# Fitting a minibinder to a LuxR-type helix-turn-helix domain

The binder covers a patch of exposed helix, rich in valine, alanine and tyrosine and bordered by loops and positively charged side chains. This surface belongs to an HTH luxR-type domain-containing protein from the Terrabacteria group.

Target sequence: MISLLNGGVMTRQAAARERIAALTAREREVLALVGTGLSNAEIGERLFLVEGTVKVYVSTMLSRLGLKNRVQAAVLAYQAGLVEE

Starting minibinder, 86 residues: SEEDIDDIAEEAADIAEKVLELVDKIDDKEVKKKAVESGIEIIEKIVKEKEEEAKKKDKKTKKRKKRSKYRTLLKIIIKNIPNELS

This is the structural model for those sequences.
Amino acid sequence: MISLLNGGVMTRQAAARERIAALTAREREVLALVGTGLSNAEIGERLFLVEGTVKVYVSTMLSRLGLKNRVQAAVLAYQAGLVEE
Amino acid sequence: SEEDIDDIAEEAADIAEKVLELVDKIDDKEVKKKAVESGIEIIEKIVKEKEEEAKKKDKKTKKRKKRSKYRTLLKIIIKNIPNELS
Repeated sequence: MISLLNGGVMTRQAAARERIAALTAREREVLALVGTGLSNAEIGERLFLVEGTVKVYVSTMLSRLGLKNRVQAAVLAYQAGLVEE
Repeated sequence: SEEDIDDIAEEAADIAEKVLELVDKIDDKEVKKKAVESGIEIIEKIVKEKEEEAKKKDKKTKKRKKRSKYRTLLKIIIKNIPNELS
């Protein structure tokens, strides 16, 4: 119930993970790789997908998350703890 | 703190969005490239300024991996701006 304060019981990571909970496992893999800074071509190499298919995954994921661009997705991935330092 | 990093991440993402919106209106590829470079420089300045503020505020945290987190955040944002345009 108490969810409006920053740094309170619900962390930014917990909020970010809740936001991405509806993504499929494949979409989460793509999101994580976006968060590491990989291009669509590099993601395709990692996941054995052609670059055009990755582009569709990214655009679909952005739409489902209500995000306008992949930079926002990368920040969300970082906040959700999907990005290794 | 982690909250400070998350706040700067959201601010930097907002700036990146404005850069991308502006760049979308530019037809000339060289002008577009210069605009992207300028936007990245602004983001770098903001992230580095926030990192410096954090060092003044929390000296013990400075000795941990917090600098690594600022650098990681900067890297992923900067890389994803041109990736969005590719």

Every interface here is a predicted structure, and every change in binding is computed from such structures rather than measured.

Binder helix 1 runs past target R12, V75, Q72 and K68. Helix 3 lies against target V71, A74 and Y78, then reaches target R70 and the G37–S39 loop. Each mutant is made from, and compared with, the best design so far, called the incumbent. Mutations are always in the binder, and target residues are marked as such.

## The two contacting helices

Problem: How does the starting design respond to A13L, T72L and N80D?

Solution: The mutant ranks far lower, and no reliable complex is predicted. In the starting design, A13 rests on target V75, T72 meets target Y78 and E85, and N80 hydrogen-bonds to target R70 and the V34 backbone. Aspartate cannot donate a hydrogen bond as asparagine does, a plausible cost, although either leucine could also interfere.

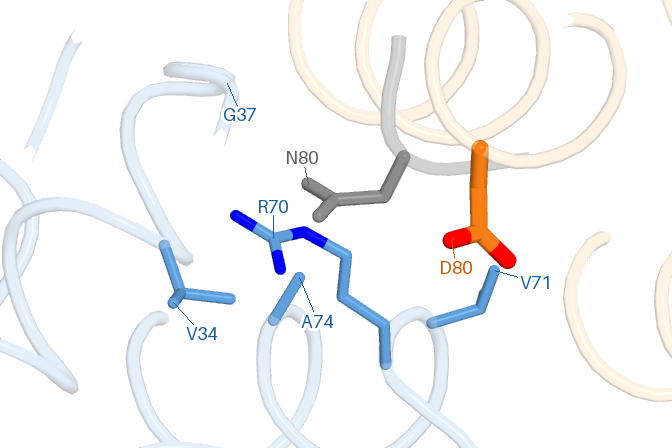
N80D beside target V34, G37, R70, V71 and A74, with the old side chain gray, the new one orange and target residues blue. Dashes in these pictures mark polar contacts in a single prediction; only those that persist from model to model count as bonds in the text.

Problem: What do A13V and I78T do together?

Solution: They are predicted to strengthen binding, and this mutant becomes the incumbent. V13 still sits on target V75, perhaps filling the space better with its extra methyl groups, while position 78 has no lasting target contact before or after. Elsewhere, D6 replaces D7 in a salt bridge to target R12, and E17 gains a hydrogen bond to target N69. Neither mutation can be credited alone.

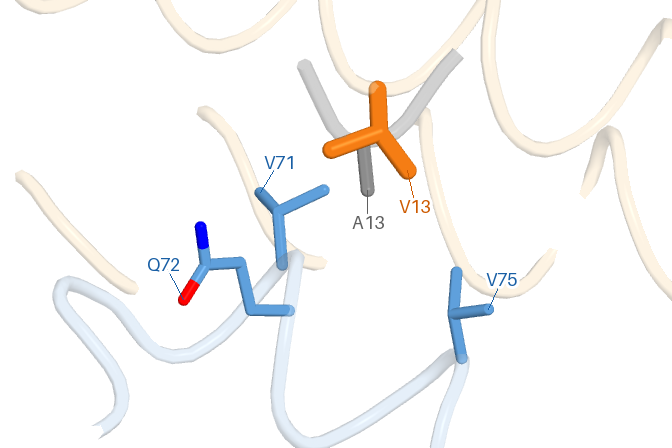
A13V with target V71, Q72 and V75.

Problem: Where does a mutant with E17S, L20Q, I76V and I81Y rank?

Solution: It ranks lower, so the incumbent stays. S17 keeps the hydrogen bond to target N69 but loses target Q72, Q20 leaves target N69, and V76 no longer reaches target G35. Position 81 only grazes target V71 either way. N83 also loses its hydrogen bonds to the target loop, so several small losses may add up.

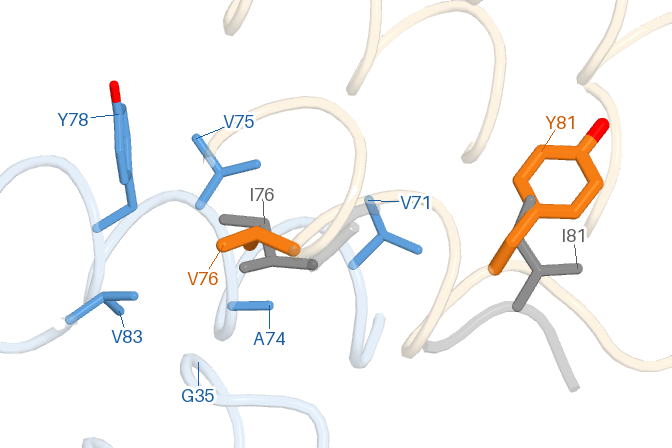
I76V and I81Y with target G35, V71, A74, V75, Y78 and V83.

## Along helix 3

Problem: What follows from placing two rings side by side with S68H and K69Y?

Solution: The result is a far poorer predicted binder. K69 lies against target Y78 and E85, whereas Y69 keeps only the former. Position 68 loses its faint contact with target E85, and T72 lets go of that residue too. Removing a positive charge beside the target's acidic tail may loosen this edge.

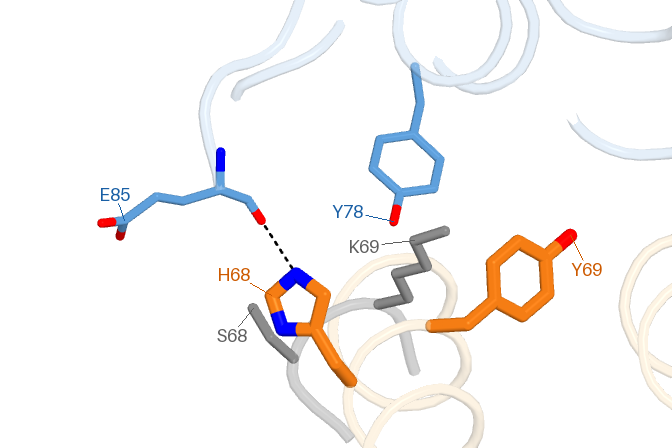
K69Y and S68H with target Y78 and E85.

Problem: How do K69R, I81L and N83H fare?

Solution: They are predicted to weaken binding greatly. N83 hydrogen-bonds to the backbone of target G37 and L38 and leans on target S39 and R70; histidine holds none of these contacts. Binder E84 also loses its bond to the target R70 backbone. R69 keeps target E85 but not Y78, and position 81 stays peripheral. The likeliest cost is the disrupted polar network ending helix 3.

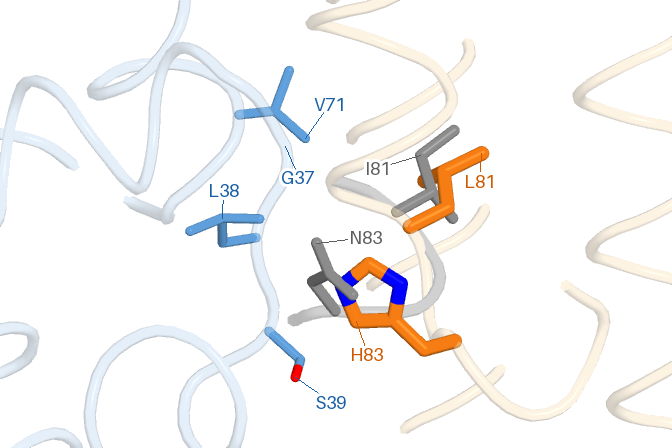
N83H and I81L with target G37, L38, S39 and V71, the old binder superimposed on the new pose.

Problem: S68A removes a hydroxyl and I77V removes one carbon. What is the effect?

Solution: The mutant is a poorer predicted binder. I77 spans target V71 and V75, but valine reaches only the first. Position 68 skims target E85 as before, which suggests that thinner hydrophobic packing at 77 is responsible.

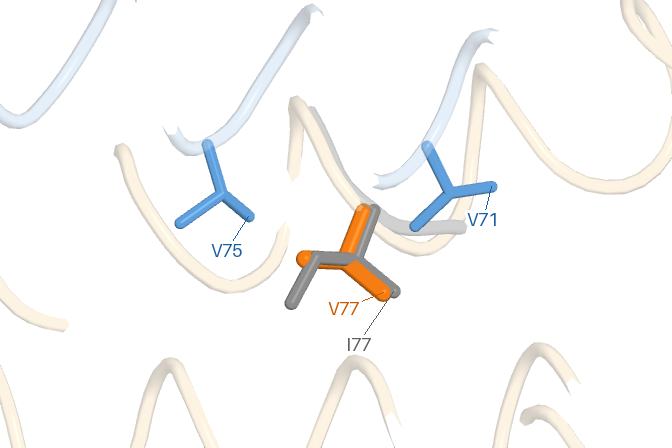
I77V with target V71 and V75.

Problem: What happens with E2W, T72H, I77W and K79L?

Solution: This mutant ranks far lower and cannot be placed reliably on the target. In the incumbent, E2 has no stable partner, T72 meets target Y78 and E85, and K79 rests on target G37. Tryptophan may be too bulky for the place I77 occupies against the target's valines, but the four effects cannot be separated.

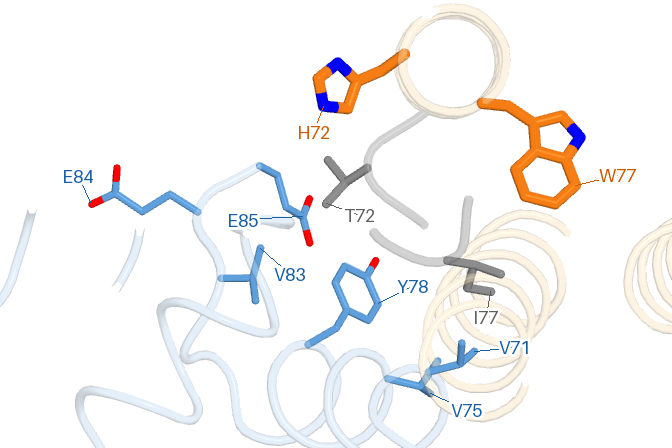
T72H and I77W, overlaid on the earlier design's pose, with target V71, V75, Y78 and V83–E85.

## Beside the target's loops

Problem: How does the pair E17I and K79Q compare with the incumbent?

Solution: It is predicted to weaken binding sharply. I17 still touches target Q72, but a hydrocarbon side chain cannot reproduce glutamate's hydrogen bonds to target N69 and Q72. Q79 only brushes target T36 and G37, where lysine sits against the glycine. Both losses may matter.

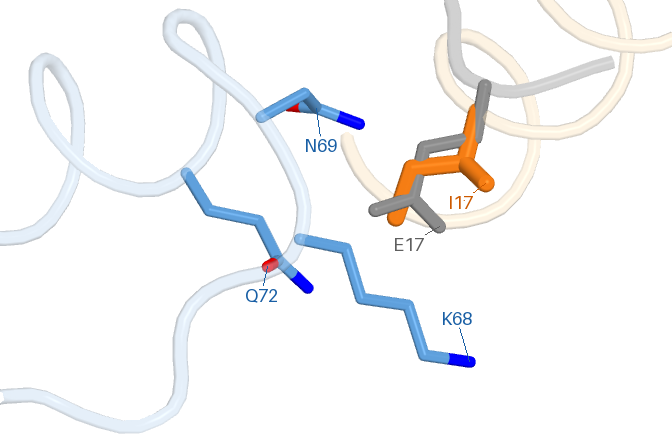
E17I with target K68, N69 and Q72.

Problem: What comes of introducing two aspartates, E2D and N80D?

Solution: The mutant is a far poorer predicted binder, with no dependable bound structure. Since E2 lies outside the interface, suspicion falls on N80D. A negative charge near target R70 might look attractive, but it comes at the expense of the amide that bonds to the target V34 backbone.

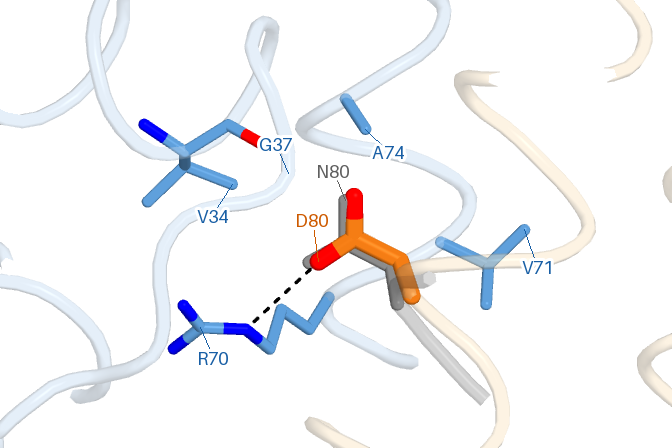
N80D with target V34, G37, R70, V71 and A74.

Problem: Where do A9V, K69M, K79E and N83D leave the design?

Solution: It ranks far lower, and the binder shifts on the target. M69 gains contacts with target A74 and V75 and a backbone hydrogen bond to target Y78. However, V9 loses alanine's light touch on target V75, E79 leaves target G37, and D83 abandons the loop. The new packing apparently cannot make up for the lost polar anchors, which include the D6 salt bridge to target R12.

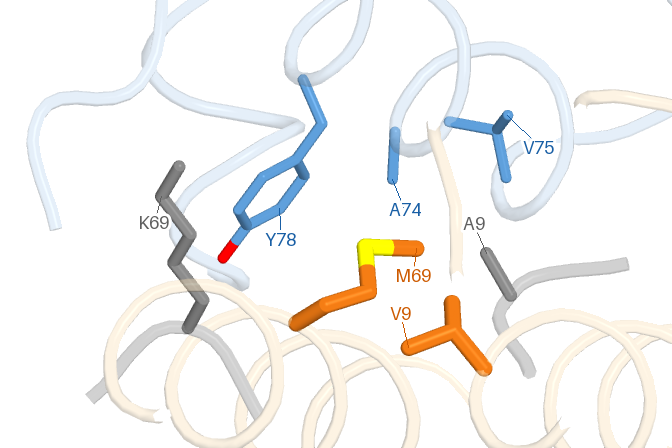
K69M and A9V with target A74, V75 and Y78, the old binder superimposed on the new pose.

## Around target R12 and R70

Problem: What is the outcome of D6L, L20A, V47N and Y70F?

Solution: Predicted binding is much weaker, and the binder's placement is uncertain. Leucine cannot replace the D6 salt bridge to target R12, and alanine shortens the side chain that meets target N69. V47 and Y70 have no regular target contacts, though changing them could affect the binder's own fold.

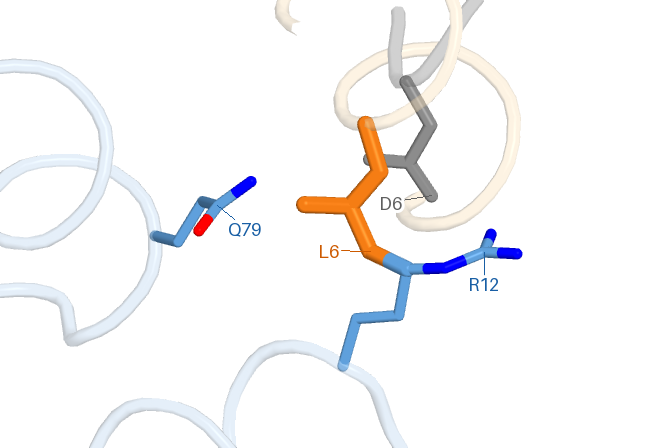
D6L with target R12 and Q79.

Problem: How does a mutant carrying D6K, A16S, L20R and E84H rank?

Solution: It ranks far lower. K6 loses target R12, R20 loses target N69, and H84 stays against target N69 and R70 without glutamate's hydrogen bond to the backbone. S16 keeps target V71 and adds a hydrogen bond to target N69. That gain is probably outweighed by the lost contacts and by positive charge facing a basic surface.

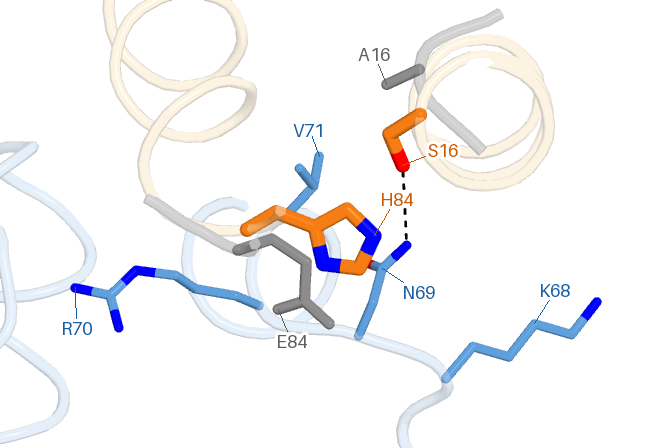
E84H and A16S with target K68, N69, R70 and V71.

Problem: What do D6Q, I76M, I77M and E84R produce?

Solution: They give a much poorer predicted binder, with no trustworthy docked arrangement. The acids facing target R12 and R70 are gone, and flexible methionines replace the branched isoleucines covering the target's hydrophobic patch. Either altered charge or altered shape could be responsible.

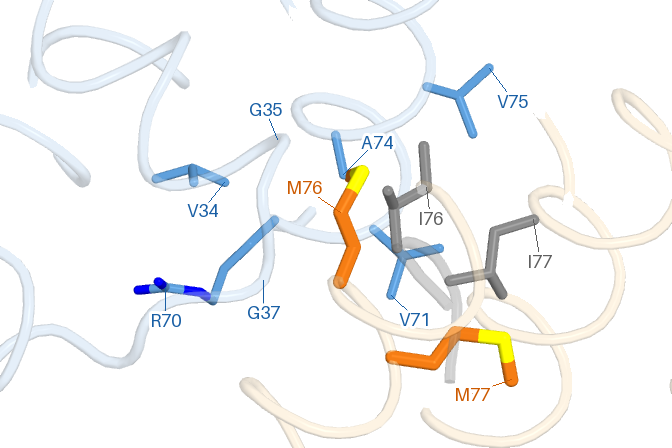
I76M and I77M, overlaid on the earlier design's pose, with target V34, G35, G37, R70, V71, A74 and V75.

Problem: How does the interface respond to S68N, N80L and E84S?

Solution: The mutations are predicted to weaken binding severely, leaving no clear bound position. S68 is marginal in the incumbent, but binder N80 and E84 both hydrogen-bond to target R70. Leucine is close to asparagine in size yet lacks its polar group, and serine may be too short to stand in for glutamate.

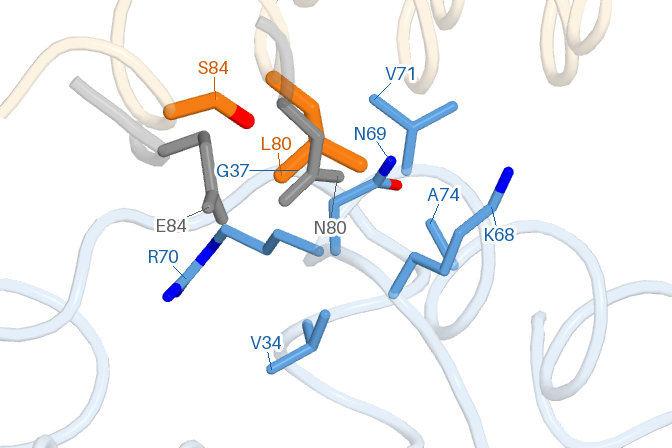
N80L and E84S with target V34, G37, K68–V71 and A74.

Problem: What about L73H together with E84T?

Solution: This mutant ranks far lower, and its complex is too uncertain to read. Histidine puts a polar ring where L73 lightly touches target V75 and Y78. Threonine may not reach the target R70 backbone as binder E84 does. The A13V/I78T design remains the incumbent.

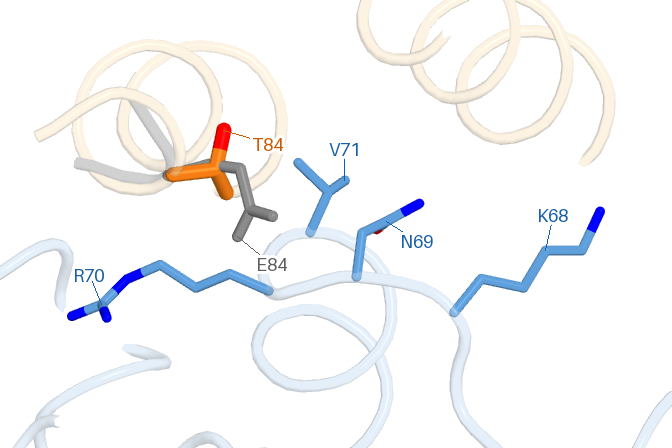
E84T with target K68, N69, R70 and V71.

## The polar face of helix 1

Problem: How do E17D, D24K, K75R and K79L fare together?

Solution: They make a better predicted binder, and all four are carried forward. D17 preserves the hydrogen bonds to target N69 and Q72, and L79 rests on target G37 as lysine does. Position 24 stays clear of the target, while R75 grazes target T36 and now target E84. With little visibly gained, and I76 losing target G35, the contacts do not explain the improvement.

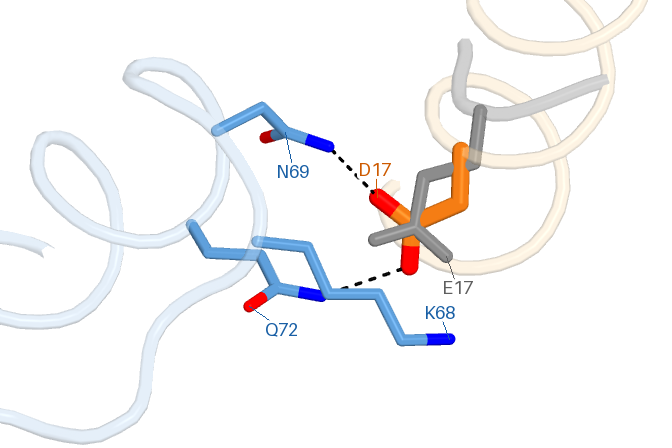
E17D with target K68, N69 and Q72.

Problem: What do E3Q, E10D and E21D do to this incumbent?

Solution: They are predicted to strengthen binding, and the mutant takes over. D10 forms a salt bridge with target R12, which E10 only skims in the incumbent. D21 pairs with target K68, where E21 has no lasting partner, and position 3 remains unengaged. The shorter acids may position their charges better, although no mutation is tested alone.

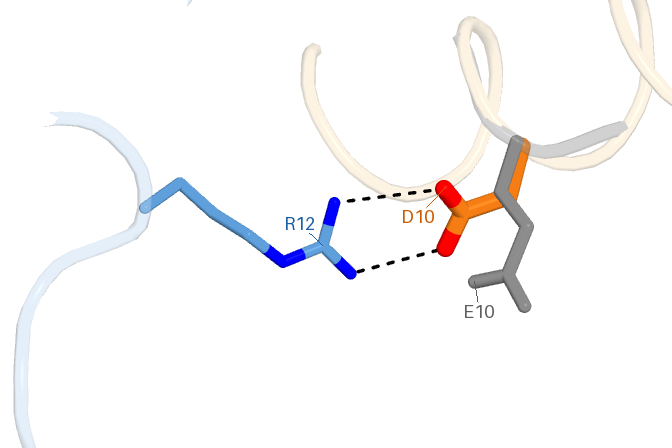
E10D with target R12.

## The whole interface

This last mutant is the best overall and ranks far higher than the start. It carries E3Q, E10D, A13V, E17D, E21D, D24K, K75R, I78T and K79L, and its interface is predicted with confidence.

Final sequence: SEQDIDDIADEAVDIADKVLDLVKKIDDKEVKKKAVESGIEIIEKIVKEKEEEAKKKDKKTKKRKKRSKYRTLLRIITLNIPNELS

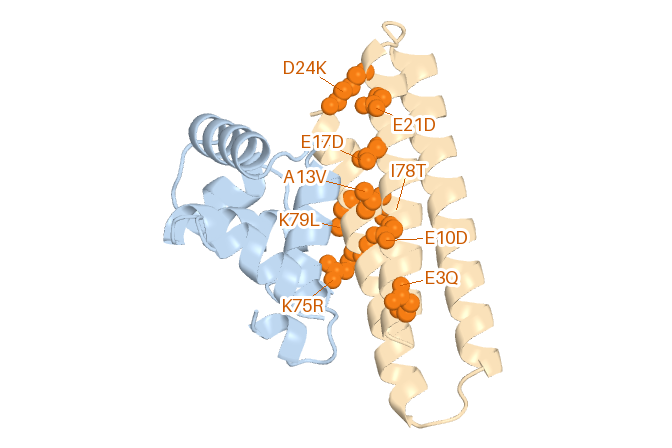
The final complex, with the target pale blue, the binder pale orange and side chains that differ from the start as orange spheres.

The predictions favor a closely fitted hydrophobic center: V13 on target V75, A16 on target V71, I77 spanning both, and I76 against target A74, V75 and Y78. Mutants that shorten or reshape these isoleucines all rank lower, though always with other mutations present.

At the end of helix 3, they favor specific hydrogen bonding. Asparagines at 80 and 83 engage the backbone of target V34, G37 and L38, while glutamate at 84 engages that of target R70. Every mutant altering one of these three ranks far lower. Nearby, position 79 accepts lysine or leucine against target G37.

Along helix 1, they favor acids, with aspartates at 6 and 10 facing target R12, at 17 facing target N69 and Q72, and at 21 facing target K68. The modelled results argue against hydrophobic or positive replacements for D6, against side chains at 17 that give up either hydrogen bond, and against sacrificing the bonds to the target's backbone for extra packing.